Mutating a nanobody against a DUF2794 domain-containing protein

The target was a DUF2794 domain-containing protein from a Rhodospirillaceae bacterium, and the sequence used may be just one domain of it. Its site was largely helical, with adjoining loops, and mixed charged side chains with aromatic and aliphatic ones. Every structure and binding effect described here came from computation, and none was measured.

Target sequence: MSSFKEIPNNLLELDLSAFSKDDVKCIQDLGYKQRLCYRWFRYERSREPGHDQFVIYSGARGKTPYASYRIERHSDALYSLSSQRTGKNIATGRTIQSVIKHLPDDFFYSR

Starting nanobody: DVQLQASGGGSVQAGGSLRLSCVASQNISNSNPMGWYRQVPGSQRERVALILDDFISYAGSVEGRFTISRDNAKNSIYLQMNNLKPEDSAVYYCRASARGDYWGQGTQVTVSS

Residues are numbered sequentially along each chain, without an antibody numbering scheme. In the starting model, the binder's CDR1 lay against target L36, C37 and Y109. CDR2 reached target K33, C37, I100, K101, F108 and Y109, while CDR3 gathered around Y109. Target D105 met the binder's Y37 and R47, from the framework, and R95, from CDR3. Each variant was built on and compared with the best design so far, called the reference.

1. The first mutation was S to Y at position 57, in CDR2, where the serine packed on target K101 and hydrogen-bonded to its backbone. Predicted affinity was much lower. The tyrosine lay against target K101 and H102 but made no such bond, suggesting that the added surface did not make up for a lost polar anchor.

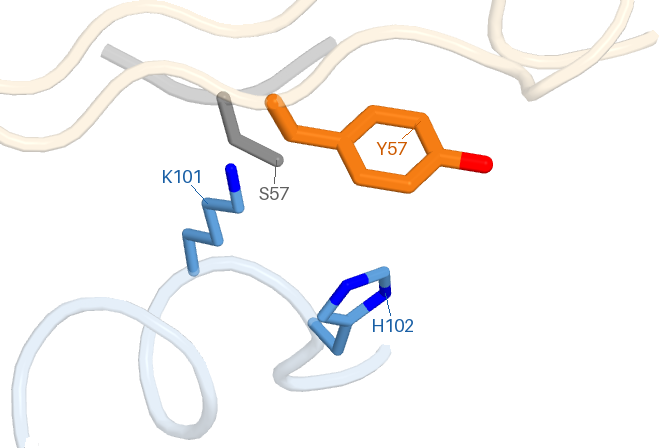
Binder S to Y at position 57 beside target K101 and H102, with the old side chain gray, the new one orange and target residues blue. The close-ups each come from a single predicted structure, whose polar contacts are dashed; the text counts only contacts that most of the models share.

2. The same serine, with its bond to the target K101 backbone, was trimmed away by S to G at position 57. This variant was a poorer predicted binder. Glycine only grazed K101, although the binder's R99 picked up a contact with target Y38. Since glycine adds no bulk, the likely costs were the missing hydroxyl and a more flexible backbone.

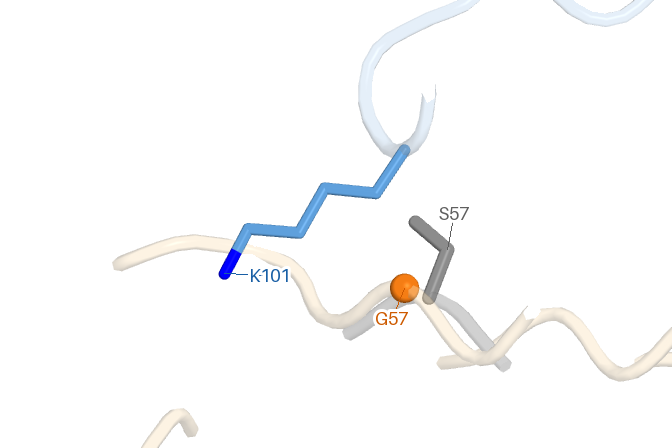
Binder S to G at position 57, shown with target K101.

3. In CDR1, P to D at position 33 replaced a proline that rested on target C37 and Y109. Predicted affinity decreased sharply. The variant could not be placed on the target with confidence, so its contacts were unknown. A carboxylate is costly to bury against a cysteine and an aromatic ring, and the proline may also have helped shape the loop.

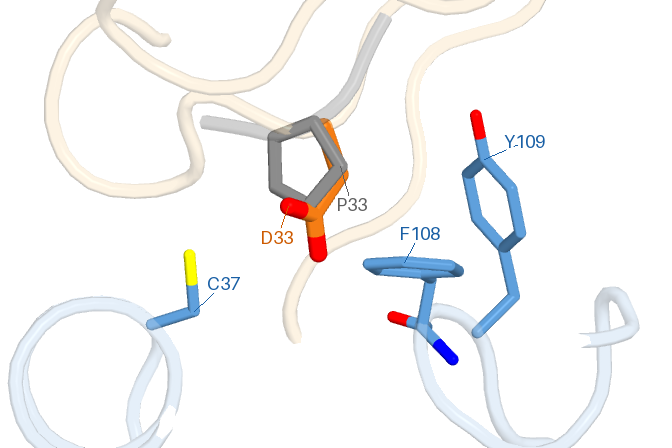
Binder P to D at position 33, overlaid on the earlier design's pose, with target C37, F108 and Y109.

4. This variant combined L to I at position 52, in CDR2, with R to E at position 95, in CDR3. The leucine packed on target K33, C37 and F108, and the arginine formed a salt bridge with target D105 and lay against Y109. The pair was expected to hurt badly, and no reliable binding mode emerged. Putting a negative charge next to D105 was the obvious suspect, but isoleucine branches closer to the backbone than leucine and could also have fitted poorly. The two effects were not separated.

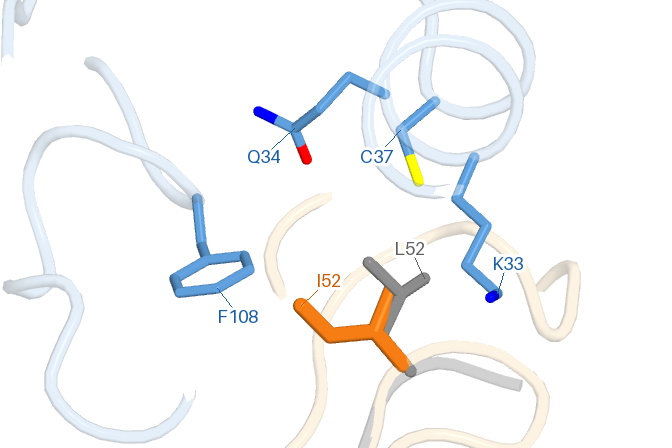
Binder L to I at position 52, overlaid on the earlier design's pose, with target K33, Q34, C37 and F108.

5. The mutation G to I at position 35, in CDR1, put a branched side chain where glycine had only brushed target Y109. The result was a far poorer predicted binder, with no dependable pose. The absence of a side chain here may have left room for Y109 or for the binder's own neighboring residues.

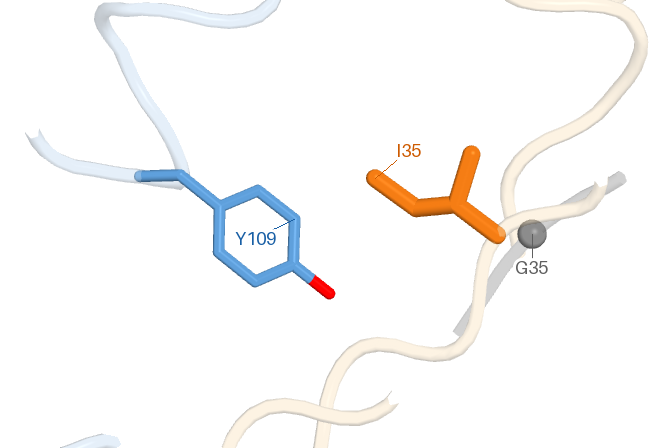
Binder G to I at position 35, shown with target Y109.

6. In CDR3, A to I at position 96 enlarged a residue that had only marginal contact with target Y109. Predicted affinity increased, and this variant became the reference. The isoleucine itself stayed almost clear of the target, while the binder's R99 now packed on target Y38. That contact had also appeared in variant 2, so it was not a sufficient explanation. Isoleucine may have steadied CDR3 through packing within the nanobody.

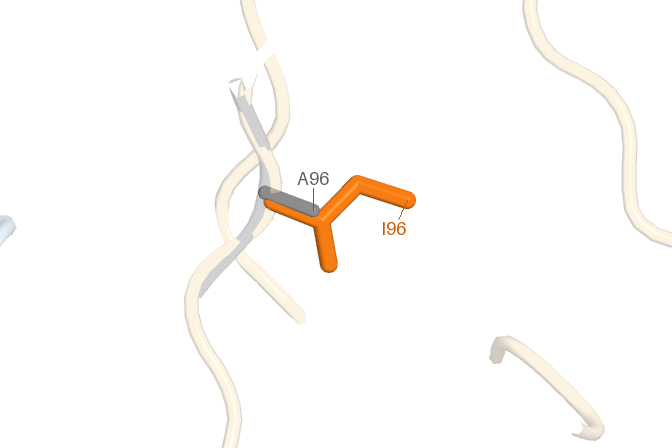
Binder A to I at position 96, with no target residue close enough to be drawn.

7. On the new reference, S to F at position 57 exchanged the serine bonded to the target K101 backbone for an aromatic ring. Predicted affinity was lower. The ring packed on target K101 and F108, and its surroundings shifted: binder F55 left F108 and touched L30, binder P33 lost Y109, and binder D53 gained a salt bridge with target K33. These exchanges apparently did not compensate for the backbone hydrogen bond.

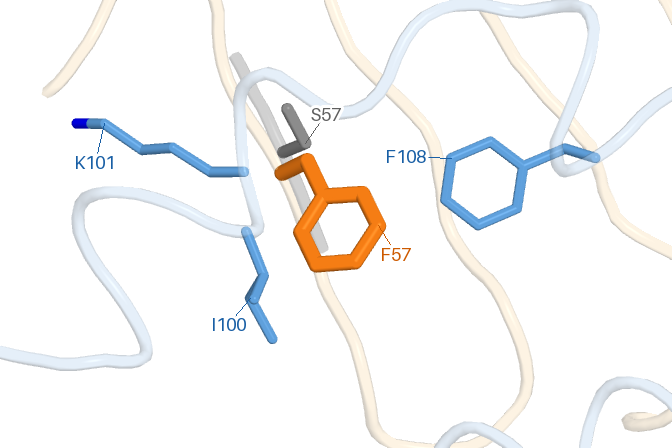
Binder S to F at position 57, shown with target I100, K101 and F108.

8. Two CDR2 mutations came together, L to M at position 50 and D to H at position 53. The leucine touched target F108 and Y109, and the aspartate lay against target K33. Together they were expected to hurt. Methionine kept F108 but lost Y109, histidine touched K33 and L36, and binder R99 came away from target Y38. Reduced aromatic packing or the removal of an acid beside a lysine could each have contributed.

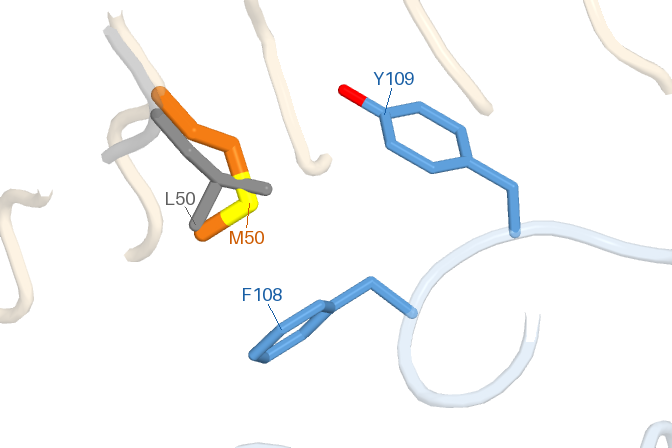
Binder L to M at position 50, shown with target F108 and Y109.

9. Next came I to L at position 96, where the isoleucine scarcely reached target Y109. Predicted affinity was essentially unchanged, and isoleucine was retained. Leucine was just as remote from the target. The backbone of binder G35 gained a hydrogen bond to Y109, while binder P33 lost its contact with that tyrosine. The position seemed to accept either large aliphatic side chain, consistent with an indirect, supporting role.

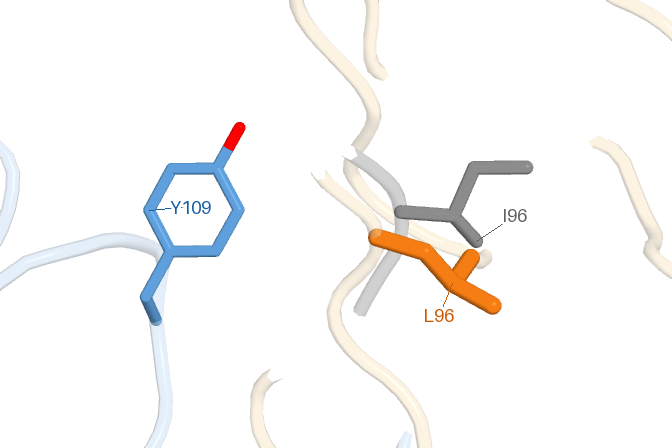
Binder I to L at position 96, shown with target Y109.

10. The mutation D to W at position 101 altered a CDR3 aspartate that packed on target Y109. It was expected to hurt considerably. The tryptophan lay on target S110 and R111 instead, and had no hold on Y109. The large ring probably could not fit where the aspartate had been, and what it found farther along the chain was a poor substitute.

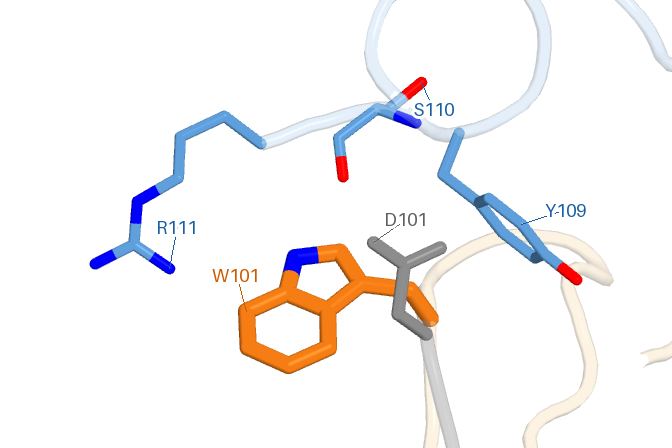
Binder D to W at position 101, shown with target Y109, S110 and R111.

11. Here D to E at position 53 was paired with A to Y at position 98. The CDR2 aspartate rested on target K33, and the CDR3 alanine was just within reach of target C37 and Y38. Predicted affinity decreased steeply. Glutamate still packed on K33, but the tyrosine found no consistent partner and binder R99 lost target Y38. The bulky ring may have disturbed CDR3, though the longer acid could have shared the blame.

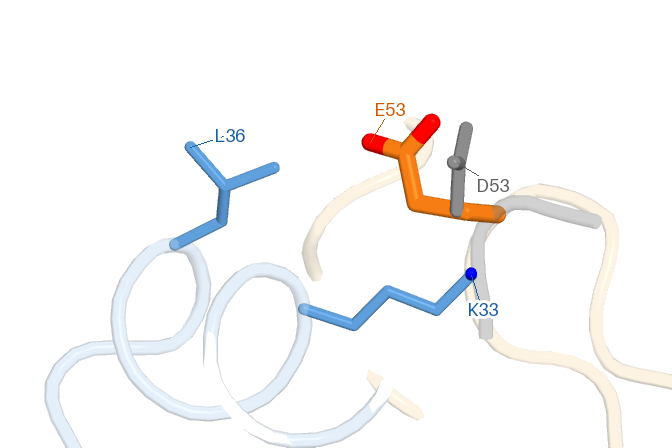
Binder D to E at position 53, shown with target K33 and L36.

12. With S to R at position 57, a long cation took the place of the serine bonded to the target K101 backbone. This was a much poorer predicted binder, and its placement on the target was uncertain. Arginine presumably could not reproduce the serine's short-range bond, and it would have brought positive charge close to the lysine.

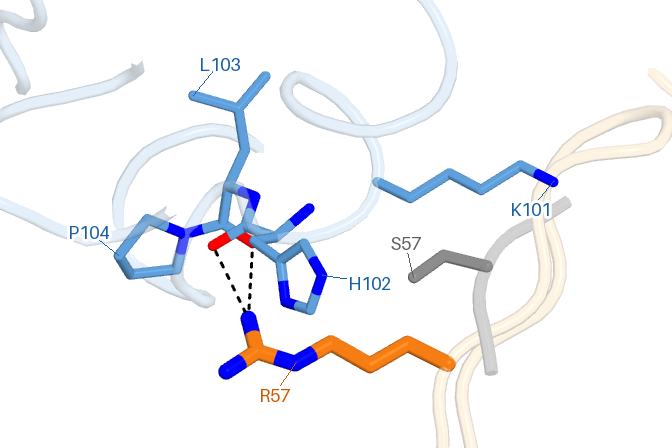
Binder S to R at position 57, shown with target K101, H102, L103 and P104.

13. The opposite charge was introduced by S to D at position 57, again replacing the hydroxyl that engaged target K101. Predicted affinity was far lower, with no trustworthy pose. An acid might seem a natural partner for lysine, but the serine's bond was to the backbone. If that bond went to the carbonyl oxygen, a charged aspartate would have had no hydrogen to donate.

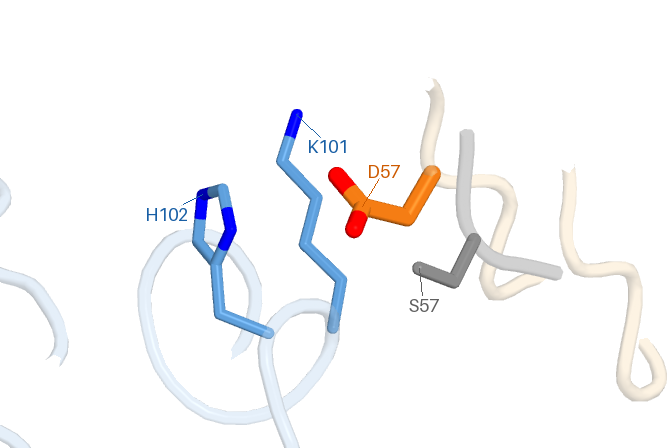
Binder S to D at position 57, shown with target K101 and H102.

14. In CDR2, D to P at position 53 replaced the aspartate lying against target K33. Predicted affinity decreased greatly, and the modelled complex was too uncertain to read contacts from. Proline removed the charge and restricted the backbone, which may have distorted the turn carrying the binder's L52, D54 and F55.

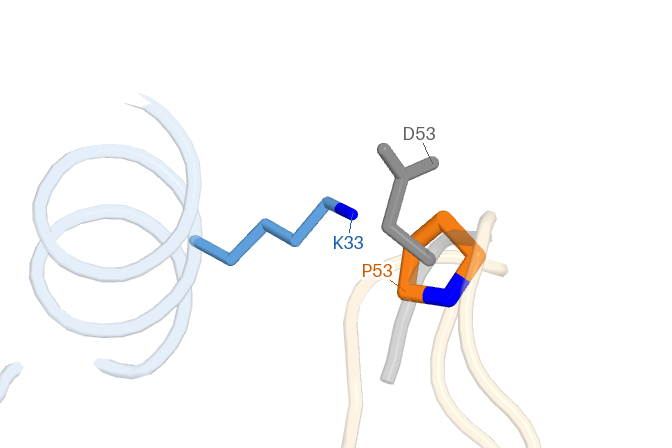
Binder D to P at position 53, shown with target K33.

15. The mutation R to V at position 95 shortened the CDR3 residue that paired with target D105 and packed on Y109. The variant was a far poorer predicted binder and lacked a convincing pose. Valine has neither the charge for the salt bridge nor arginine's length. With no accompanying mutation, this pointed more directly than variant 4 to the arginine's importance.

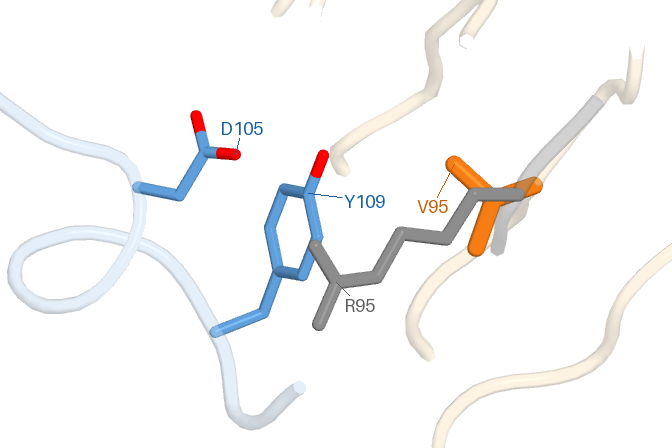
Binder R to V at position 95, shown with target D105 and Y109.

16. In CDR2, L to R at position 50 put a charged side chain where leucine had packed on target F108 and Y109. Predicted affinity was higher, and the variant became the reference. The arginine kept the F108 contact, formed a salt bridge with target D105 and hydrogen-bonded to the backbone of target K101 and L103. Nearby, binder P33 moved from C37 and Y109 to F108, binder S31 moved from L36 to target K33, and binder D53 formed a salt bridge with that lysine. Arginine probably suited this spot because its stem could pack on an aromatic ring while its tip reached both an acid and backbone carbonyls.

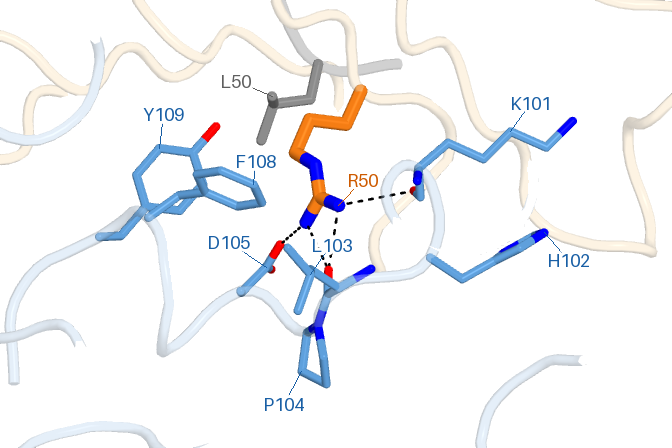
Binder L to R at position 50, shown with target K101, H102, L103, P104, D105, F108 and Y109.

17. An aromatic replacement, R to W at position 95, removed the arginine bridging to target D105 and lying on Y109. It was expected to hurt severely, and no credible binding mode was found. Like glutamate and valine, tryptophan could not supply a positive charge. Evidently neither its broad ring nor the new R50 could stand in for this arginine.

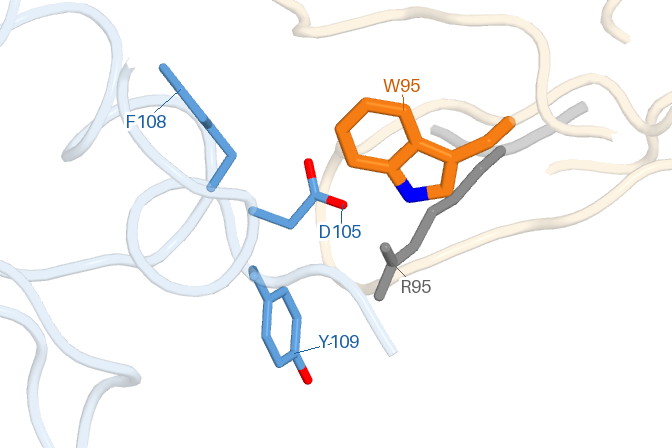
Binder R to W at position 95, shown with target D105, F108 and Y109.

18. This variant joined F to I at position 55 with S to F at position 57, both in CDR2. In the reference, F55 packed on target C26, Q97, I100 and K101, and S57 still bonded to the K101 backbone. Predicted affinity increased, making this the new reference. I55 kept Q97, I100 and K101 but not C26, and F57 packed on K101 and H102. Binder S31 also regained target L36, and binder L52 regained target K33. Phenylalanine at 57 had been expected to hurt in variant 7, so context mattered. R50 now bonded to the K101 backbone, perhaps making the serine dispensable, and the smaller I55 may have made room for the ring. Neither mutation was tried alone on this background, so the credit belonged to the pair.

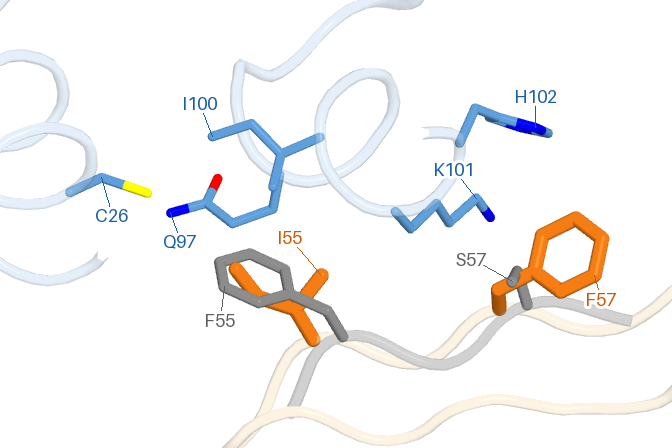
Binder F to I at position 55 and S to F at position 57, shown with target C26, Q97, I100, K101 and H102.

Variant 18 was the best design overall, carrying R50, I55, F57 and I96. It was a far better predicted binder than the starting nanobody, and its interface was modelled with confidence.

Final nanobody: DVQLQASGGGSVQAGGSLRLSCVASQNISNSNPMGWYRQVPGSQRERVARILDDIIFYAGSVEGRFTISRDNAKNSIYLQMNNLKPEDSAVYYCRISARGDYWGQGTQVTVSS

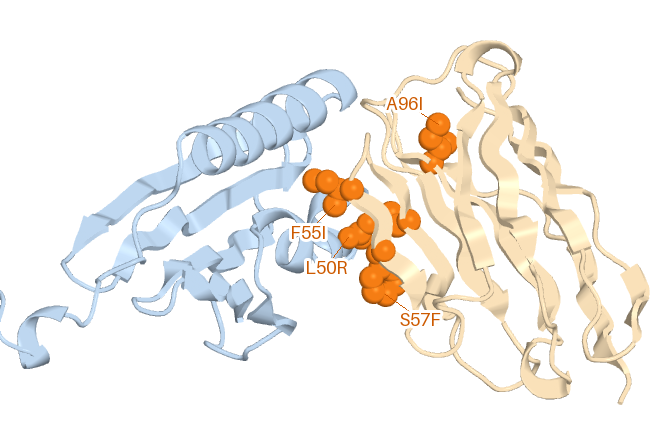
The final complex, with the target pale blue, the binder pale orange and the side chains that differ from the start as orange spheres.

The predictions favored a binder that surrounds target D105 with positive charge and hydrogen-bond donors: arginines at binder positions 47, 50 and 95, together with Y37. Position 95 tolerated none of the replacements tried. They also favored a hydrogen bond to the target K101 backbone, supplied by binder S57 or R50. Giving up the serine was favorable only with R50 present and I55 alongside, when a phenylalanine at 57 could cover target K101 and H102.

Around that polar center, the favored design covered target F108 with binder P33, L52 and the stem of R50, and target Y109 with binder R95, S97 and D101. It placed an aspartate at 53 against target K33, an aliphatic residue at 55 against target I100, and R99 against target Y38. Isoleucine or leucine suited binder position 96, just off the interface. The predictions argued against an acid at binder position 33, either charge at 57, proline at 53, and bulky side chains at 35 or 101, with tyrosine at 98 suspect but never tested alone.